Reading the interface of a minibinder against NusA

The target is the probable transcription termination protein NusA from Halobacteria, or possibly one domain of it: MAVTLDDDARQYLATFEEVTGATGIDCVPEERDERDTSSGASAGTDAAHSSGVEHDGGNENTTATGDVESRHSDRLVIVVERGQMGEAIGPEGQTIQQLEDRLGRSIRLVENADDPESFVANAFAPAAVYNVTISENDDTVAYVEVADADRGIAIGSGGRTIETARTLAARHFEIDDIQLI

The starting design is a minibinder of 68 residues: MTERERREVQRAVREAVFALGRSPAYSPHMVQILFFLLKGRYEDDPEKHRVFLDAFREAREEVDRARQ

Computed backbone of the complex, before any changes:
Amino acid sequence: MAVTLDDDARQYLATFEEVTGATGIDCVPEERDERDTSSGASAGTDAAHSSGVEHDGGNENTTATGDVESRHSDRLVIVVERGQMGEAIGPEGQTIQQLEDRLGRSIRLVENADDPESFVANAFAPAAVYNVTISENDDTVAYVEVADADRGIAIGSGGRTIETARTLAARHFEIDDIQLI
Amino acid sequence: MTERERREVQRAVREAVFALGRSPAYSPHMVQILFFLLKGRYEDDPEKHRVFLDAFREAREEVDRARQ
Repeated sequence: MAVTLDDDARQYLATFEEVTGATGIDCVPEERDERDTSSGASAGTDAAHSSGVEHDGGNENTTATGDVESRHSDRLVIVVERGQMGEAIGPEGQTIQQLEDRLGRSIRLVENADDPESFVANAFAPAAVYNVTISENDDTVAYVEVADADRGIAIGSGGRTIETARTLAARHFEIDDIQLI
Repeated sequence: MTERERREVQRAVREAVFALGRSPAYSPHMVQILFFLLKGRYEDDPEKHRVFLDAFREAREEVDRARQ
């Protein structure tokens, strides 16, 4: 299924193809867990609340919640044509490092697949996914059986891996949700 | 699948992962490449595919522990 690319994605993929020689199918920013936004308030709460009385007028200078630009941690996720992951990464990772330097962004790669089950499993690599079952009742939901020891890898820091997998599955196969089982 | 075939898959996967783990090129990117290369070898046989997944995970965990 062809996806719609905005102007930024087209430019990133053009640079990806120029640097690596591999074919890029899609490019999206890595998703963030919505709870990451509220956790910044939690960090500020500990510092501010415990000593807030002394800091009456200074609470506006309290950056315990972090500033908006301090975390530029969003990676680009590029879906790479099947069989071309090695070309995209290059010897000892040199090619992908060159691309990351050129773009100023960290990059995560996902290998493309023609069927939805394989595509969803690839989005969780290298977590051990034993099976993907797609249910098409009211919603289309992918149920992903993952090794217990790999559930952390499948979720990713702050949920980045599973949220990105949900975004890609929706874009490429109209899958409404993914559940780890 | 025979027990001999199972052990052959396990050995091949372990050897590949341990070789990468000893390499200065060890990185999340290189782990992902190796995963997809090995997956392509075994994905047509569901029993071998399952053995590959388990062997890869176990070997990767062992390498990660050794590199801490």

The binder's second helix lies against a largely nonpolar target surface that includes M85, I89 and I96 on helices and A125 and P126 on a loop. Its third helix meets the target's A128, Y130 and D150. The acidic target residues E92 and E111 also line the site.

All structures and binding outcomes here are computed, and none has been measured. Each mutant is made from the best design so far, called the incumbent, and compared with it. Changes always name binder residues.

What does L53V do? L53, on the binder's third helix, packs against the target's A128 and Y130. The mutant is predicted to bind worse, so the starting design remains the incumbent. Valine touches the same residues, and the binder's R50 gains a salt bridge to the target's E145. Valine is shorter than leucine and branches next to the backbone, so it probably fills the space less snugly.

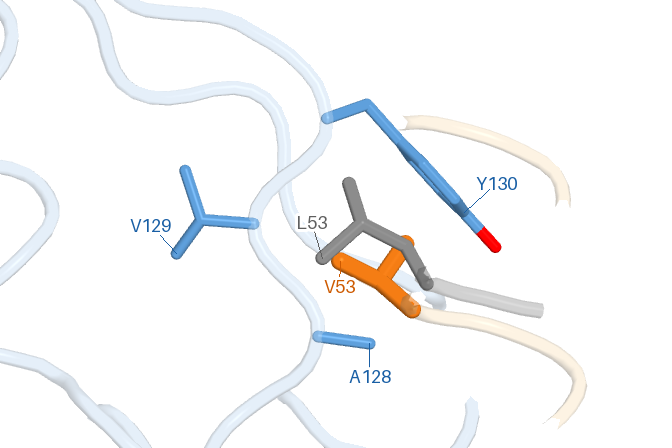
L53V beside the target's A128, V129 and Y130, with the old side chain gray, the new one orange and target residues blue. Each close-up shows one of several predicted models, with close polar atoms joined by dashes; the description keeps to bonds found in a majority of the models.

How does F36A fare? The ring of F36, on the second helix, rests against the target's M85, E111, N122 and A125. Predicted affinity is higher, and this mutant becomes the incumbent. Alanine only grazes M85 and E111, so added contact cannot be the explanation. The ring may have crowded the site, or kept water from the charged E111 without offering it a polar partner.

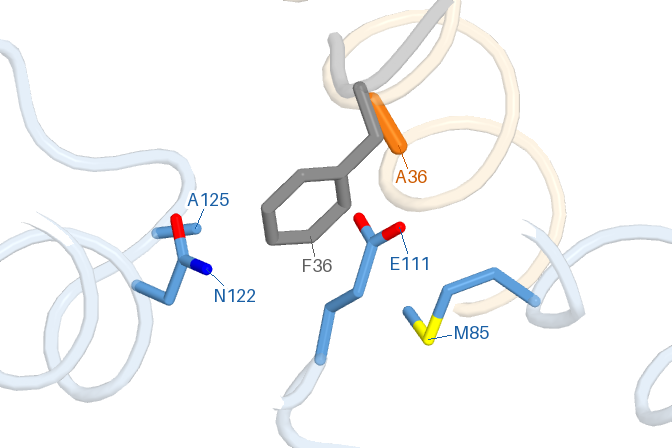
F36A with the target's M85, E111, N122 and A125.

What about L53I, which rearranges the leucine lying on the target's A128 and Y130 without altering its size? The modelled interface deteriorates, and leucine stays. Isoleucine keeps both neighbours, while the binder's R50 pairs with the target's E145 and the binder's R57 reaches A128. These extra contacts do not explain the loss. Like valine, isoleucine branches next to the backbone, which may suit both the helix and this surface less well.

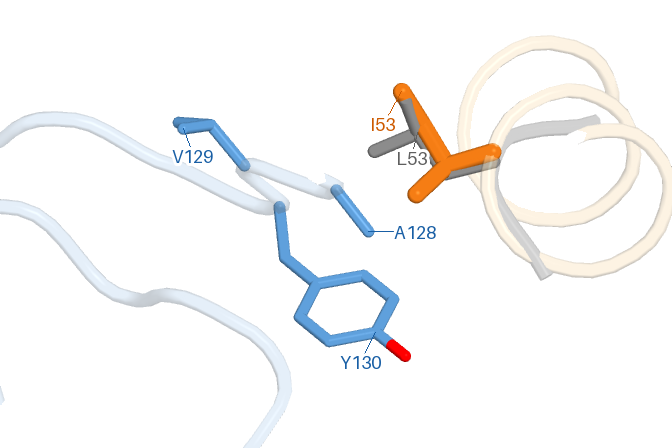
L53I with the target's A128, V129 and Y130.

What happens with F56L? F56 sits on the third helix and only brushes the target's P126. The change is predicted to diminish binding and is dropped. Leucine makes no lasting contact with the target. So light a touch seems little to lose, and the ring may also help hold the binder's own helices in position.

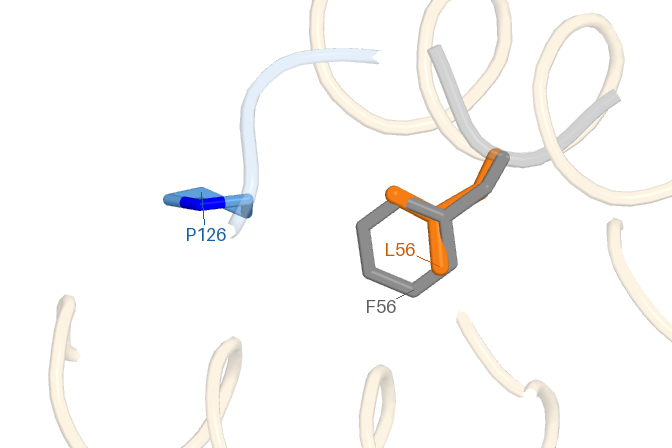
F56L near the target's P126.

Does E43P make a difference? E43 lies in the loop between the second and third helices, just within reach of the target's R82. This mutant is inferior by the score, so glutamate is kept. Proline has no steady contact with the target. It removes a negative charge near an arginine and restricts the loop's backbone, and either effect could be responsible.

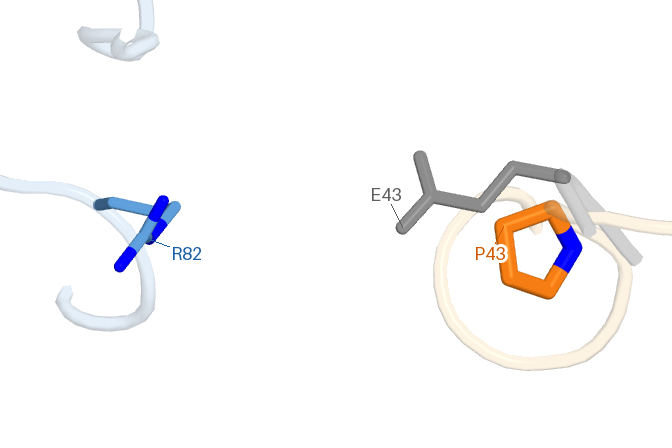
E43P near the target's R82.

What follows from D54E, which lengthens an acidic side chain by one carbon? On the third helix, D54 packs against the target's Y130 and forms a hydrogen bond with it. Predicted affinity is lower, and the incumbent stands. Glutamate makes the same kinds of contact with Y130, leaving the cause unclear. Perhaps the longer chain gives up more freedom to hold the same bond.

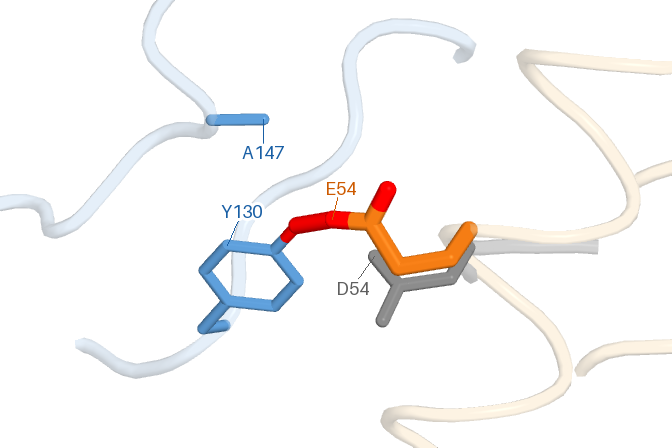
D54E with the target's Y130 and A147.

How does the interface respond to Q32L? Q32, on the second helix, lies against the target's M85 and hydrogen bonds to the backbone of its L109. The mutant is predicted to bind better and takes over as the incumbent, now F36A/Q32L. Leucine cannot make that hydrogen bond, but it keeps M85 and adds the target's A125 and P126. Covering these nonpolar groups is probably worth more than a bond that glutamine could also make with water.

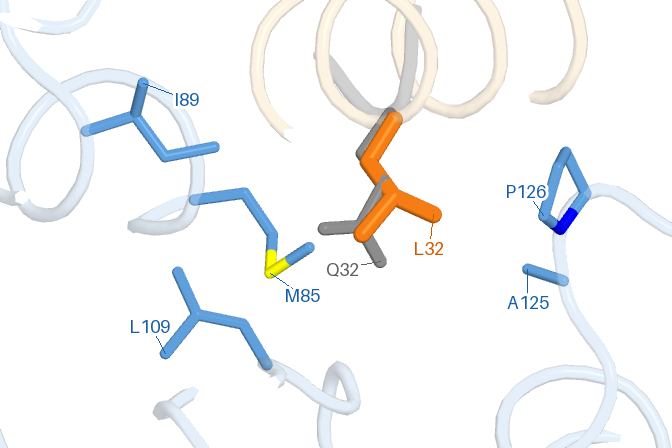
Q32L among the target's M85, I89, L109, A125 and P126.

Where does H29Y lead? In the incumbent, H29 on the second helix packs against the target's I89 and I96 and hydrogen bonds to the backbone of its I107. Predicted binding is about the same, so histidine stays. Tyrosine preserves those interactions and also touches and hydrogen bonds to the target's E100. Either polar ring seems to serve, and the new bond may only repay the cost of displacing water from the glutamate.

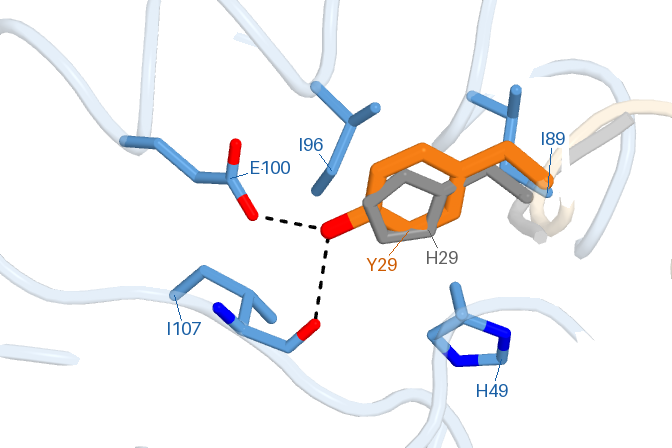
H29Y with the target's I89, I96, E100 and I107.

What does L53F do, with an aromatic ring replacing the leucine against the target's A128 and Y130? The mutant is predicted to bind far worse and is discarded. Phenylalanine touches both residues and the target's V129 as well, but the binder's D54 loses its packing on Y130. The ring probably takes too much room and disturbs its neighbour. Together with the valine and isoleucine mutants, this suggests a site that is particular about both size and shape.

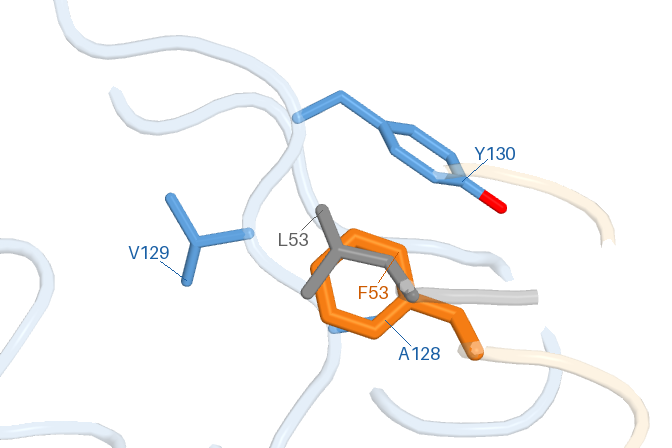
L53F with the target's A128, V129 and Y130.

What comes of I33A? In the incumbent, I33 on the second helix packs against the target's G86 and I89. The modelled interface improves, making F36A/Q32L/I33A the incumbent. Alanine touches only I89, and the binder shifts on the target. Its A36 now packs on M85 and its K39 forms a salt bridge with E111, while its H29 leaves I89. Isoleucine's rigid, branched bulk may have kept the helix from settling into this position.

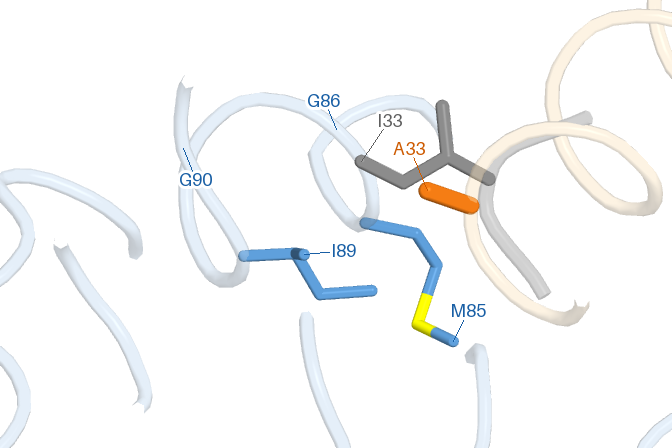
I33A with the target's M85, G86, I89 and G90.

Does R57K matter? R57, on the third helix, lies against the target's D150, and the change keeps its positive charge. Predicted affinity is essentially unchanged, and arginine remains. Lysine packs on D150 and also on the target's A147. The particular shape of arginine's tip appears to count for little here.

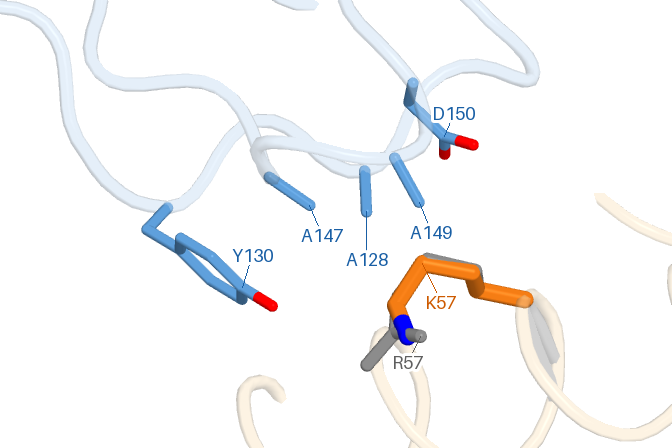
R57K with the target's A128, Y130, A147, A149 and D150.

And the reverse exchange, K39R? K39 on the second helix makes the salt bridge to the target's E111. The mutant is level with the incumbent by the score and is not adopted. Arginine forms the same bridge, which suggests that either long, positive side chain can pair with this glutamate.

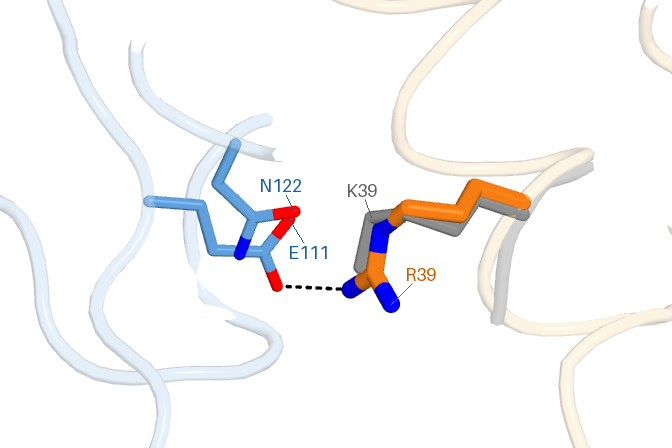
K39R with the target's E111 and N122.

What is the effect of A33K, which puts a long, charged side chain where alanine touches the target's I89? The mutant is predicted to bind about as well, and alanine is retained. Lysine packs on the target's G86 and I89 and hydrogen bonds to the backbone of its G90. Position 33 therefore need not be small. The trouble with isoleucine was more likely its branching near the backbone, since a flexible, unbranched chain can bend away.

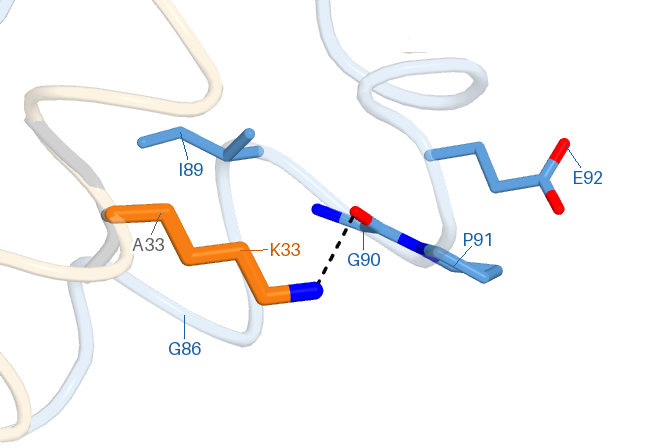
A33K with the target's G86, I89, G90, P91 and E92.

How does R57T turn out, taking the positive charge from the residue that rests on the target's D150? The modelled interface is neither better nor worse, so the incumbent holds. Threonine still packs against D150 and forms a hydrogen bond with it. With arginine, lysine and threonine performing alike, this position seems to need neither length nor charge.

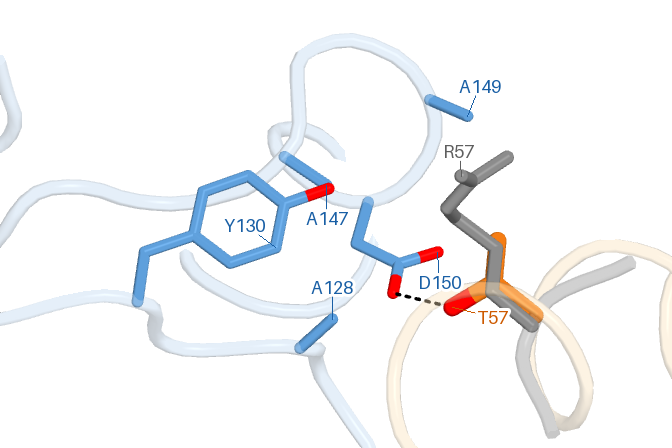
R57T with the target's A128, Y130, A147, A149 and D150.

What about V31I, which adds a carbon to the second-helix valine lying on the target's P126? Predicted binding hardly moves, and valine stays. Isoleucine packs against the same proline and finds no new partner. Valine probably already covers the surface available from this position.

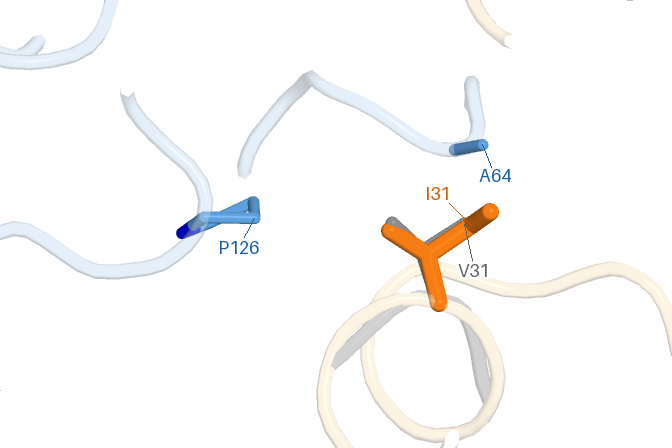
V31I with the target's P126 and A64.

How does L32M compare? In the incumbent, L32 packs against the target's M85, L109 and A125. Predicted affinity is much the same, and leucine is kept. Methionine holds on to M85 and A125 and trades L109 for the target's I89, while the binder's H29 gains packing on E100. Both leucine and methionine suit the site, which fits the idea that nonpolar character is what counts at position 32.

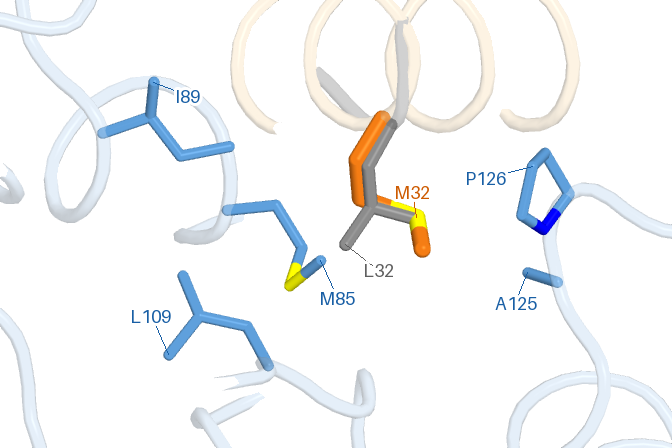
L32M among the target's M85, I89, L109, A125 and P126.

The best design overall is F36A/Q32L/I33A, with all its changes on the second helix. It is predicted to bind far better than the starting design, and its interface is modelled with confidence.

Its sequence is: MTERERREVQRAVREAVFALGRSPAYSPHMVLALFALLKGRYEDDPEKHRVFLDAFREAREEVDRARQ

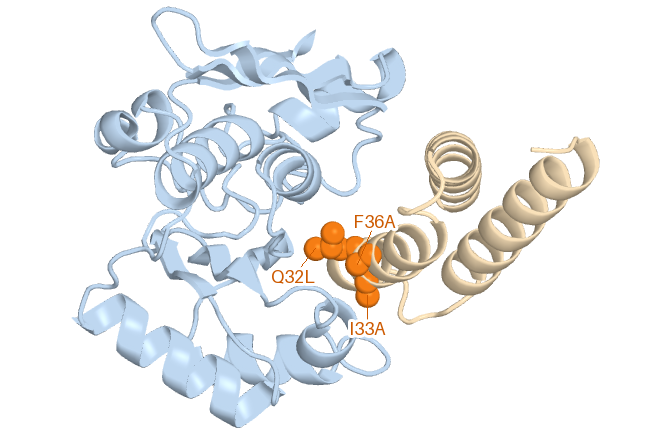
The final complex, with the target pale blue, the binder pale orange and the side chains that differ from the start shown as orange spheres.

On the binder's second helix, the predictions favor nonpolar contact without crowding. Position 32 wants leucine or methionine against the target's M85 and A125. Position 36 does better with alanine than phenylalanine, and position 33 takes alanine or flexible lysine in preference to isoleucine. Valine or isoleucine at 31 covers the target's P126, histidine or tyrosine at 29 lies on its I96, and lysine or arginine at 39 pairs with its E111. The binder's F35 on A125 and P126, and its A25 and M30 on E92, also contribute contacts but are untested.

On the third helix, the predictions favor keeping leucine at 53 against the target's A128 and Y130, aspartate at 54 bonded to Y130, and phenylalanine at 56. They also favor glutamate over proline at loop position 43, which forms a salt bridge with the target's R82 in the final model. Near the target's D150, position 57 accepts arginine, lysine or threonine, while the binder's salt-bridging R60 and like-charged E61 remain untested. The choices to avoid are a ring at 36, glutamine at 32, isoleucine at 33, glutamate at 54, leucine at 56, and valine, isoleucine or above all phenylalanine at 53. Across this site, predicted binding seems to depend more on how well a side chain fits than on how many target residues it touches.